An arginine stood out among the loops that formed this site on an archaeal pentapeptide repeat-containing protein, its positive charge set amid tyrosines, asparagines and acidic side chains. The binder was an antibody Fv. All complexes described here were modelled, and the binding outcomes drawn from them were predictions rather than measurements.

Target: MEIEQHGKTYEIKPGADLKGANLERADLKGANLERADLLGADLYFANLKEADLRGADLQEANLLGANLKGAYLEEADLEGANLYGAYLEEADLLGANLKEADLREANLFLANLYLADLYRANLYLADLYRANLREADLKEANLEGANLEGANLEGAVLEGAHLKEANLEGAHLEDILYSTETQYSEGSILDNYIKRQPER

Starting Fv: VH: EVQLVESGGGLVQPGGSLRLSCAASGFTISDYRMHWVRQAPGKGLEWVAYIRAKSGVTSYADSVKGRFTISADTSKNTAYLQMNSLRAEDTAVYYCARDDIFVGGNFAYWGQGTLVTVSS VL: DIQMTQSPSSLSASVGDRVTITCRASQSEFIDVAWYQQKPGKAPKLLIYSNNKLLSGVPSRFSGSRSGTDFTLTISSLQPEDFATYYCQQGYNTYYGATFGQGTKVEIK

This is the structural model for those sequences.
């Protein structure tokens, strides 16, 4: 598959070399980009709905406002990527590297983040309604104001995470890891959960 | 504690070159985007460039593309700005800054700046 | 490209006055604004991020707000240490770097 963007032709295939490519607003719906090199690529408002990005390198990529609904992102490298306002509803991010990613206001409704690495990721006001965050690493992540209603956080690492104003109604909190530096609202569901834990 | 110290500013002729340094302490620069922001005398702030040393990704303002090169030496925890083909309008105080994802990618940490003067 | 249009360019006010500074973004969606204070001969200092979040240690007389594409910095009761130049900055699309407003100089009458 080939696409023409901004006067350049790009080959869209597994393992494609798309480093730094200008793919702004590109139509990549259902594209096969498994293990593609998209380091620093500009995917501003691109359509990646149901695209195969398993194991792709998306470090530092611009995915602001991109449509990633139902995308396959298992083990993709998204470290430092800009995902502000991205649409990730039902995306599969199993084991993805999202360290220091900007996910502010991202829509992660029903996303699979099982074993995802979200160390220091910014999820301010993100919508994580019923997302699967089992065993996700959220150490030092910013979840202030995020919607975690019904989310599965079983075994998640929340040491140093910022959860003030987060909605945790119906969230599964069994076996979470937390520290004295984990921030949460007084009287919140997380506050009440922590107070009921046996001393270990 | 986080500290940024710029150096290498001075007087240079038009068409000349200068290399600025930003020595960082209290954090590892490869974990962050490092920026240069300049301010001409009596004027506002103008972003110049950034580098993410870990990935090698760089970005430049249109006003400096092709003339300036941002780089980093992670073994020295130092960012650099190589400025070539300097013009009078490049005269400014040059600040090094670190963005912080927790404050929206905004600049919580700045150096004190180094003055570059481009004049005959 | 995102443009930040800041107004006024300068203003004069007395200690105790309520001061407002406005920044208008060229886009309406996914907008996030920071505010900086800069005193002569000093580096800028971040005051507010994410439109209305006060950085730790910043006095509570500073506040930020948003109405559509208009973003406002307010100083509820101006103090002698508050005369400075103030800049807005978009925090929306950091991939392309940063965009600053032109600045507002606040002078004491």
């Amino acid at each position: 598959m080939e696409i023409e963007q901004h006067g350049k032709t790009y080959e869209i295939k597994p393992g494609a070399d798309l480093k730094g490519a200008n793919l702004e607003r590109a139509d990549l719906k259902g594209a096969n980009l498994e293990r593609a090199d998209l380091l620093g690529a500009d995917l501003y408002f691109a359509n990646l709905k149901e695209a195969d990005l398993r194991g792709a390198d998306l470090q530092e990529a611009n995915l602001l406002g991109a449509n990633l609904k139902g995308a396959y992102l298992e083990e993709a490298d998204l470290e430092g990527a800009n995902l502000y306002g991205a649409y990730l509803e039902e995306a599969d991010l199993l084991g993805a590297n999202l360290k220091e990613a900007d996910l502010r206001e991202a829509n992660l409704f029903l996303a699979n983040l099982y074993l995802a690495d979200l160390y220091r990721a910014n999820l301010y006001l993100a919508d994580l309604y019923r997302a699967n965050l089992r065993e996700a690493d959220l150490k030092e992540a910013n979840l202030e104001g995020a919607n975690l209603e019904g989310a599965n956080l079983e075994g998640a690492v929340l040491e140093g995470a910022h959860l003030k104003e987060a909605n945790l109604e119906g969230a599964h909190l069994e076996d979470i890891l937390y520290s004295t530096e984990t921030q949460y609202s007084e009287g919140s569901i997380l506050d009440n959960y922590i107070k009921r834990q046996p001393e270990r | 504690e986080v500290q940024l110290v710029e150096s290498g500013g001075g007087l240079v002729q038009p068409g000349g070159s200068l290399r600025l340094s930003c020595a960082a302490s209290g954090f590892t620069i490869s974990d962050y985007r490092m920026h240069w922001v300049r301010q001409a005398p009596g004027k506002g702030l103008e972003w110049v460039a950034y580098i993410r040393a870990k990935s090698g990704v760089t970005s430049y303002a249109d006003s400096v593309k092709g003339r300036f090169t941002i780089s980093a030496d992670t073994s020295k925890n130092t960012a650099y700005l190589q400025m070539n083909s300097l013009r009078a309008e490049d005269t400014a105080v040059y600040y090094c800054a670190r963005d912080d994802i927790f404050v929206g990618g905004n600049f919580a940490y700045w150096g004190q700046g180094t003055l570059v003067t481009v004049s005959s | 490209d995102i443009q930040m249009t800041q107004s006024p360019s300068s203003l004069s006010a007395s200690v105790g006055d309520r001061v407002t500074i406005t920044c208008r973004a060229s886009q309406s969606e996914f907008i996030d604004v920071a505010w900086y204070q800069q005193k002569p001969g000093k580096a800028p200092k971040l005051l507010i991020y994410s439109n209305n979040k006060l950085l730790s240690g910043v006095p509570s007389r500073f506040s930020g707000s948003r109405s559509g594409t208009d973003f406002t910095l307010t100083i509820s009761s101006l103090q002698p240490e508050d005369f400075a130049t103030y800049y807005c900055q978009q925090g929306y699309n950091t991939y392309y770097g940063a965009t600053f407003g032109q600045g507002t100089k606040v002078e004491i009458k």

Binder residues carry the prefix HC (heavy chain) or LC (light chain), and unprefixed residues belong to the target. Numbering is sequential along each chain rather than by an antibody scheme.

At the outset, that arginine, R104, formed a salt bridge with LC D32 and hydrogen bonds with the backbones of LC G91 and HC G104. CDR-H2 faced the acidic group of E60, E79 and E100, while CDR-L3 lay across the region around D42 and L64. Each step was compared with the parent sequence, the best design up to that point.

## Step 1: The hydroxyl facing D42

For LC Y96F, the model expected binding to fall sharply. LC Y96 had rested against D42 and hydrogen-bonded to it. Phenylalanine offered neither a hydrogen-bond donor nor extra surface in compensation, a plausible cause, although the variant could not be placed reliably on the target. The parent sequence was kept.

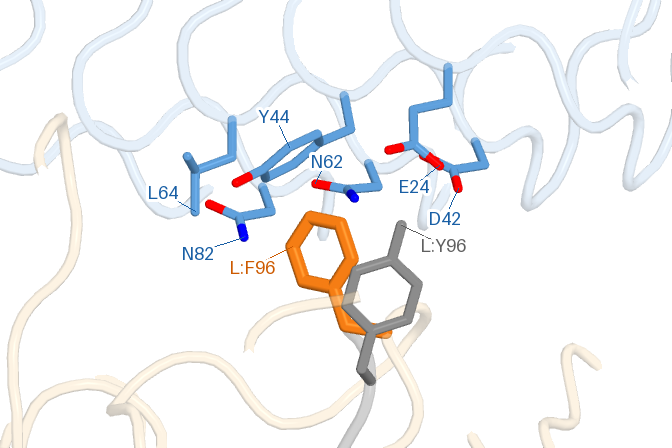
LC Y96F near D42, Y44 and N62, with the old side chain in gray, the new one in orange and target residues in blue. The close-ups each come from a single predicted structure, whose polar contacts are dashed; a bond that most other predictions lack is treated as absent in the text.

## Step 2: The hydroxyl facing Y44

LC Y92F, set against the parent sequence, was predicted to be far worse. LC Y92 had hydrogen-bonded to Y44 and touched L64. The variant had no dependable pose, but the substitution may have left a bulky ring in place without the polar contact that helped accommodate it. It was discarded.

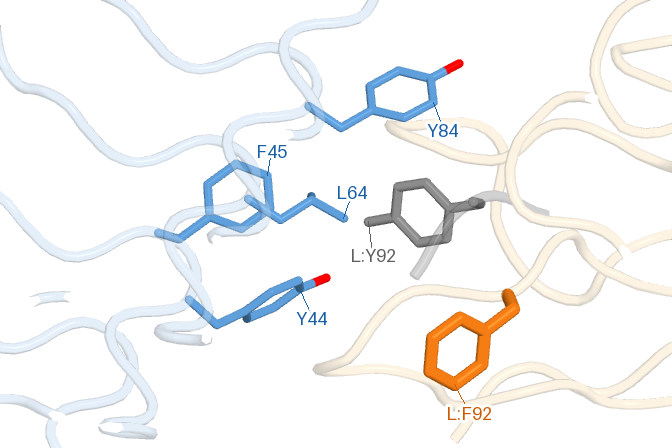
LC Y92F near Y44, F45, L64 and Y84, with the variant laid onto the earlier design's pose.

## Step 3: Substitutions across both chains

HC F102P with LC D32G, LC S50N and LC Y95I produced much looser predicted binding than the parent sequence. HC F102 had lain against R120 and N142, and LC D32 had paired with R104. LC Y95 had bonded to the G40 backbone and covered D42, A61 and N62, whereas LC S50 had no persistent partner. The set removed a charge and aromatic surface together, and with no trustworthy pose the blame could not be divided. None was retained.

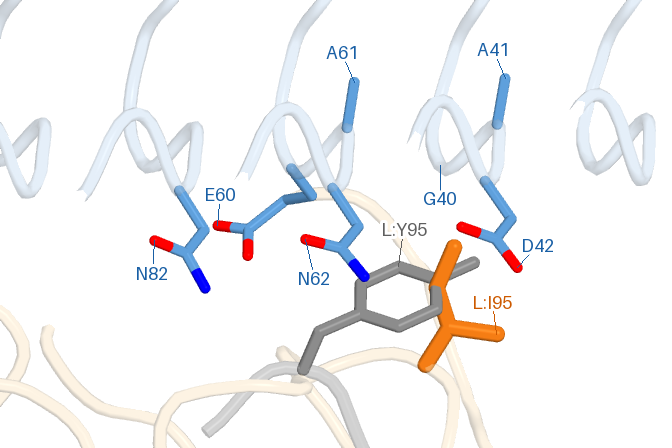
LC Y95I near G40, D42, A61 and N62.

## Step 4: The acidic cluster

The complex bearing HC R52Y was likely far looser than that of the parent sequence. HC R52 in CDR-H2 had formed salt bridges with E60, E79 and E100. Tyrosine could not balance those carboxylates, so the lost charge was the probable cause, though the model settled on no pose. The arginine stayed.

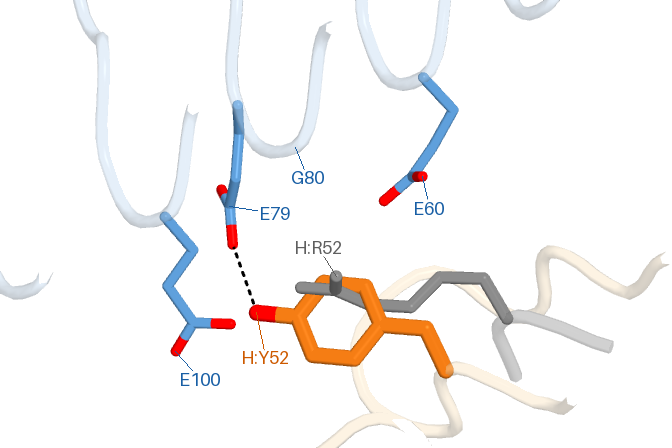
HC R52Y near E60, E79 and E100.

## Step 5: Neighbours in CDR-H3

For HC D100T with HC I101Q, the model expected a steep drop in binding. HC D100 had only grazed R120, while HC I101 had leaned on D102 and N122 and bonded to N122 through its backbone. Losing either the acid or the branched hydrocarbon might have unsettled the loop, but no credible pose emerged to distinguish them. The pair was dropped.

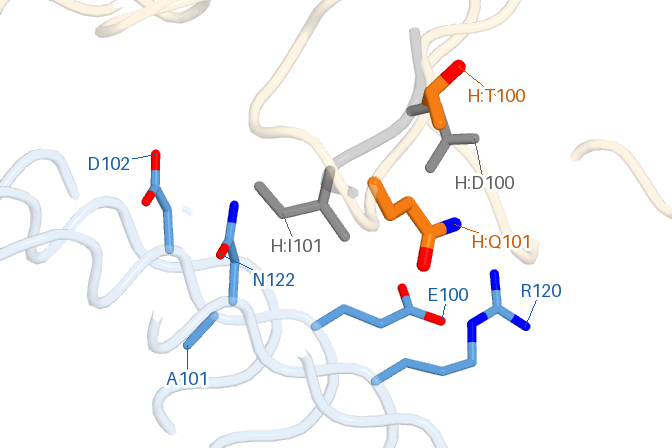
HC D100T and HC I101Q near D102, R120 and N122.

## Step 6: The CDR-L3 tyrosines together

The combination of LC E29V, LC Y92F, LC Y95P and LC Y96F was computed to be far worse than the parent sequence. LC E29 had no regular contact, but the tyrosines had bonded to Y44, the G40 backbone and D42, respectively. The variant could not be positioned with confidence. Since LC Y92F and LC Y96F had each fared badly alone, the result said little about the other substitutions, and all were set aside.

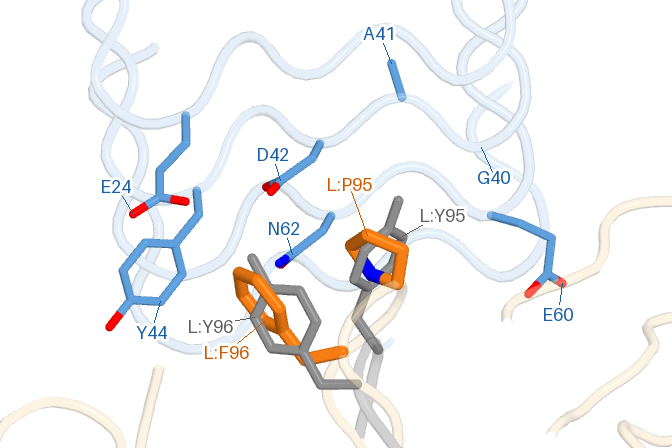
LC Y95P and LC Y96F near G40, D42, Y44 and N62.

## Step 7: Alanine in CDR-L3

LC Y92A produced tighter predicted binding than the parent sequence. The contacts with Y44 and L64 gave way to a backbone hydrogen bond with N82 and packing against Y84. Elsewhere, HC R33 gained a salt bridge with E60, although HC D31 came near the like-charged E100, and packing was lost between HC I101 and N122 and between LC Y96 and D42.

The hydroxyl was thus dispensable if the ring went too. A small side chain apparently let the loop settle differently, which phenylalanine may have been too large to allow. This variant became the parent sequence.

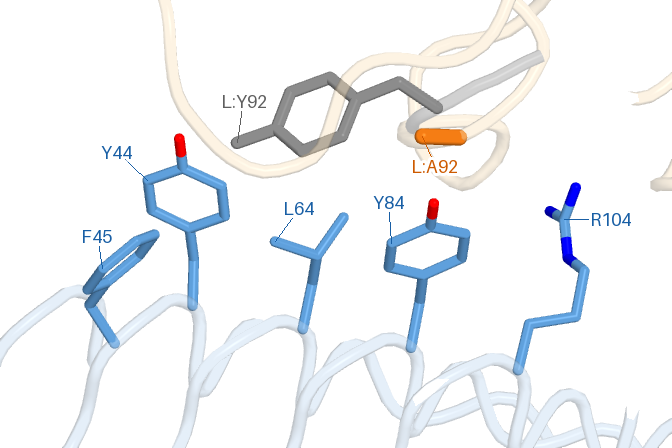
LC Y92A near Y44, F45, L64 and Y84.

## Step 8: Substitutions in CDR-H2, CDR-H3 and CDR-L3

The complex bearing HC S55N, HC I101V, HC F102L and LC Y96W was likely tighter than that of the parent sequence. HC N55 rested on L39, which serine had only brushed. HC V101 kept the contacts with D102 and N122 and added E100, while HC L102 met R120 and N122 where phenylalanine had met N142 and H162. LC W96 exchanged the hydrogen bond to D42 for broad contact with G40, A41, D42 and N62, small residues that could suit a flat indole.

HC D31 no longer crowded E100, but hydrogen bonds from HC Y32 to R120 and from LC Y95 to G40 disappeared. No substitution could be credited individually, and all were carried forward.

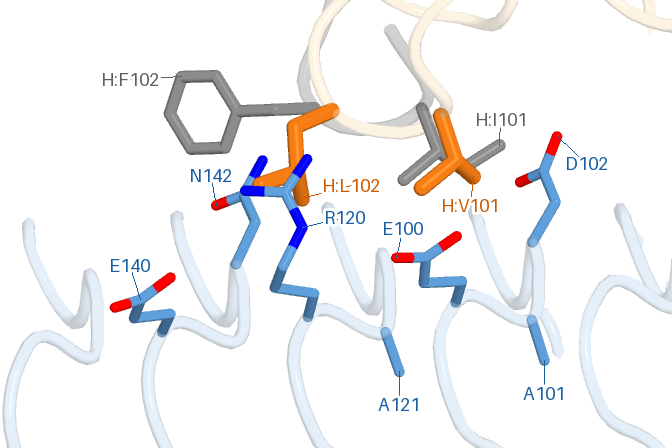
HC I101V and HC F102L near E100, D102, R120 and N142.

## Step 9: The CDR-L2 lysine

For LC K53W, the model expected binding to fall. LC K53 had lain along Y124 and formed a salt bridge with E144. Tryptophan touched both and hydrogen-bonded to Y124, yet this apparently did not repay the lost charge pair. The lysine was kept.

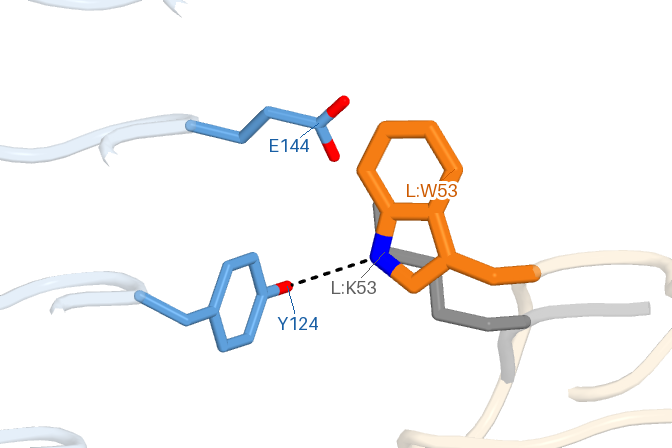
LC K53W beside Y124 and E144.

## Step 10: Changes of size in the heavy chain

HC V57A with HC G104F, set against the parent sequence, was predicted to be better. HC A57 kept valine's contact with E60 but gave up L39 and G40. HC G104 had by then scarcely reached R104 and N122, whereas HC F104 pressed against both and against Y124, surroundings that could suit an aromatic ring. The salt bridge from HC D100 to R120 was lost, as were the contacts of HC V101 with D102 and N122. This step alone could not apportion the gain, and both substitutions entered the parent sequence.

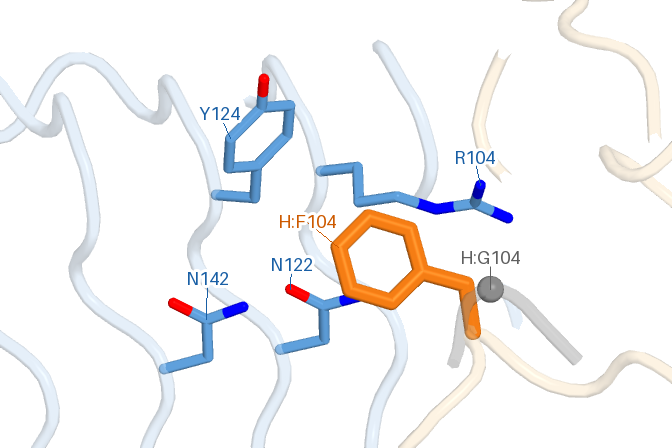
HC G104F near R104, N122 and Y124.

## Step 11: Glutamine and phenylalanine in CDR-L3

LC G91Q with LC W96F produced looser predicted binding than the parent sequence. LC Q91 preserved glycine's backbone hydrogen bond to R104. LC W96 had covered G40, A41, D42, A61 and N62 and bonded to the E60 backbone, but LC F96 held no lasting contact. The smaller ring seemed the likelier cause, consistent with step 1, although it was not isolated here. Neither was adopted.

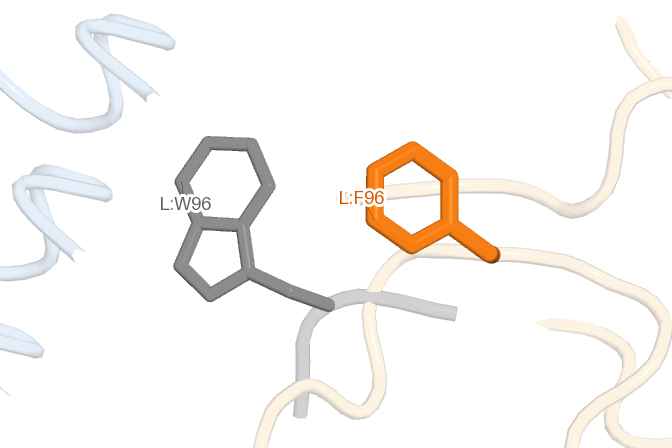
LC W96F, with the old binder laid onto the new pose and no target residue close enough to be drawn.

## Step 12: The light-chain glycine beside R104

The complex bearing LC G91Y was likely much looser than that of the parent sequence. The backbone hydrogen bond to R104 dwindled to a glancing contact. HC F104 and LC K53 also lost their packing against Y124, and LC Y95 its bond to the N82 backbone. Glutamine had preserved the bond to R104, so the rigid ring probably displaced its surroundings in a way that a flexible chain had not. Glycine remained.

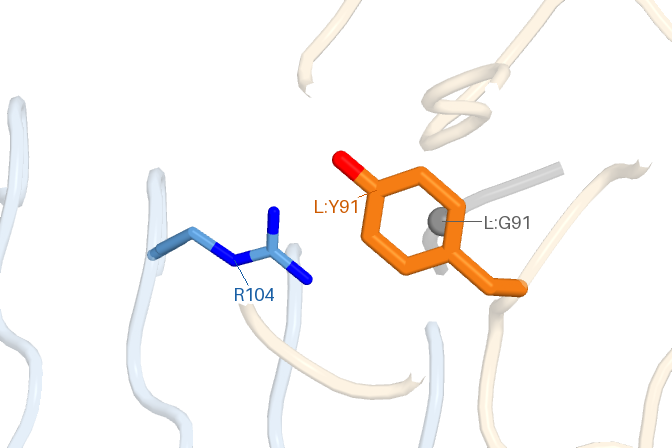
LC G91Y beside R104.

## Step 13: The heavy-chain residue beside R104

For HC F104G, the model expected binding to fall. Packing against R104, N122 and Y124 was replaced by a backbone hydrogen bond to R104. HC D100 and HC V101 recovered the contacts lost in step 10, but HC R52 lost its salt bridge with E100. Because HC A57 was unchanged, this reversion isolated the phenylalanine, whose contribution appeared to outweigh the contacts it displaced. It was retained.

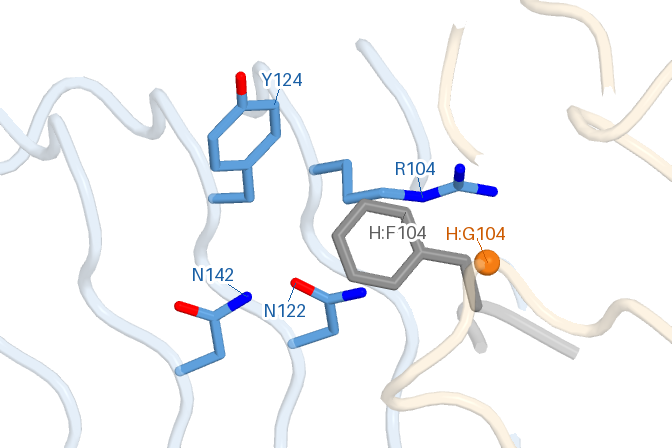
HC F104G near R104, N122, Y124 and N142.

## Step 14: Substitutions around CDR-H2 and beyond

The set of HC Y50F, HC N55G, HC V101A and LC S50T was computed to be far worse than the parent sequence. HC Y50 had hydrogen-bonded to E60, and HC N55 had bonded to Q59 while resting on L39. HC V101 and LC S50 had been only marginally in contact. The missing polar groups in CDR-H2 were reasonable suspects, but the substitutions were not separated and no reliable pose was found. The set was rejected.

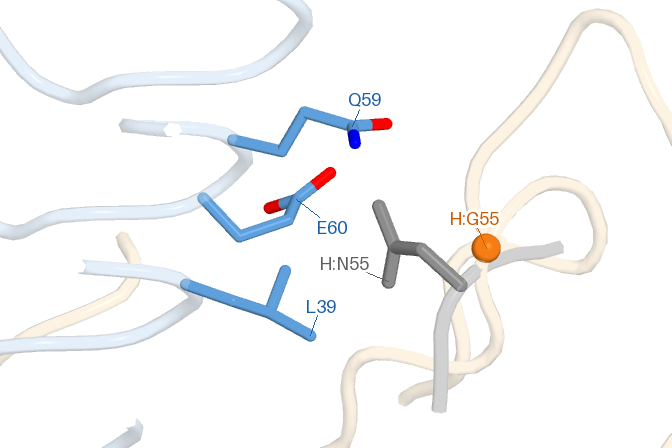
HC N55G near L39, Q59 and E60.

## Step 15: Glycine and proline in the CDR3 loops

HC F104G with LC Y95P produced looser predicted binding than the parent sequence. HC G104 only skimmed R104 and N122, and the other heavy-chain contacts shifted as in step 13. LC Y95 had bonded to the backbones of G80 and N82, whereas proline found no steady partner. Since HC F104G was unfavorable alone, the proline's own cost remained uncertain. The parent sequence stood.

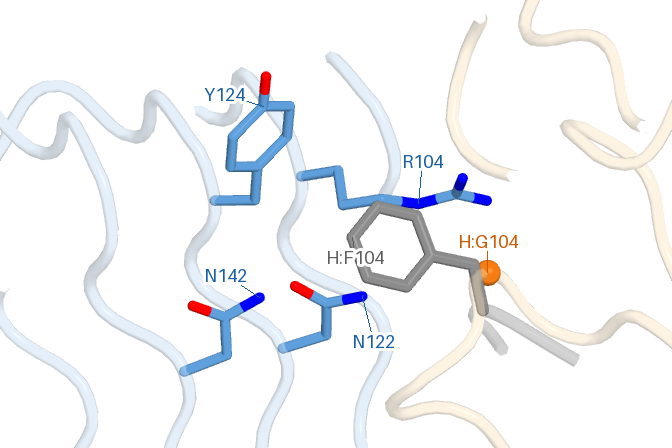
HC F104G near R104, N122 and Y124.

## What the predictions favored

The best design overall came from step 10 and was predicted to bind far better than the start, with a confidently modelled interface. It carried HC S55N, HC V57A, HC I101V, HC F102L, HC G104F, LC Y92A and LC Y96W.

Final Fv: VH: EVQLVESGGGLVQPGGSLRLSCAASGFTISDYRMHWVRQAPGKGLEWVAYIRAKNGATSYADSVKGRFTISADTSKNTAYLQMNSLRAEDTAVYYCARDDVLVFGNFAYWGQGTLVTVSS VL: DIQMTQSPSSLSASVGDRVTITCRASQSEFIDVAWYQQKPGKAPKLLIYSNNKLLSGVPSRFSGSRSGTDFTLTISSLQPEDFATYYCQQGANTYWGATFGQGTKVEIK

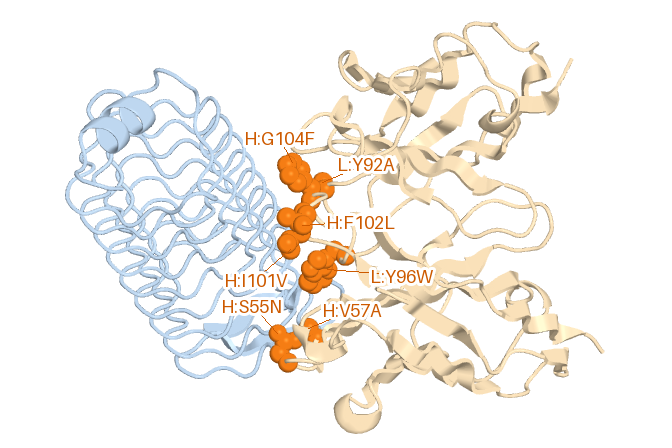
The whole final complex, with the target in pale blue, the binder in pale orange and side chains that differ from the start as orange spheres.

The predictions favored surrounding R104 with an aromatic ring at HC 104, an acid at LC 32 and an undisturbed backbone at LC 91. They favored positive charge opposite the glutamates, with HC R52 facing E79 and E100 and LC K53 facing E144. HC R33 and HC K54 added salt bridges, though neither was varied, and HC Y50 and HC N55 supplied hydrogen bonds to E60 and Q59.

In the light chain, the preferred arrangement had a small residue at LC 92, tryptophan at LC 96 across G40 to D42, and tyrosine at LC 95 near G80 and N82, while the untested LC F30 covered the patch around F45, L64 and Y84. The changes to avoid, by these predictions, were aromatic replacements for HC R52 or LC K53, phenylalanine at LC 92 or LC 96, tyrosine at LC 91 and glycine at HC 104.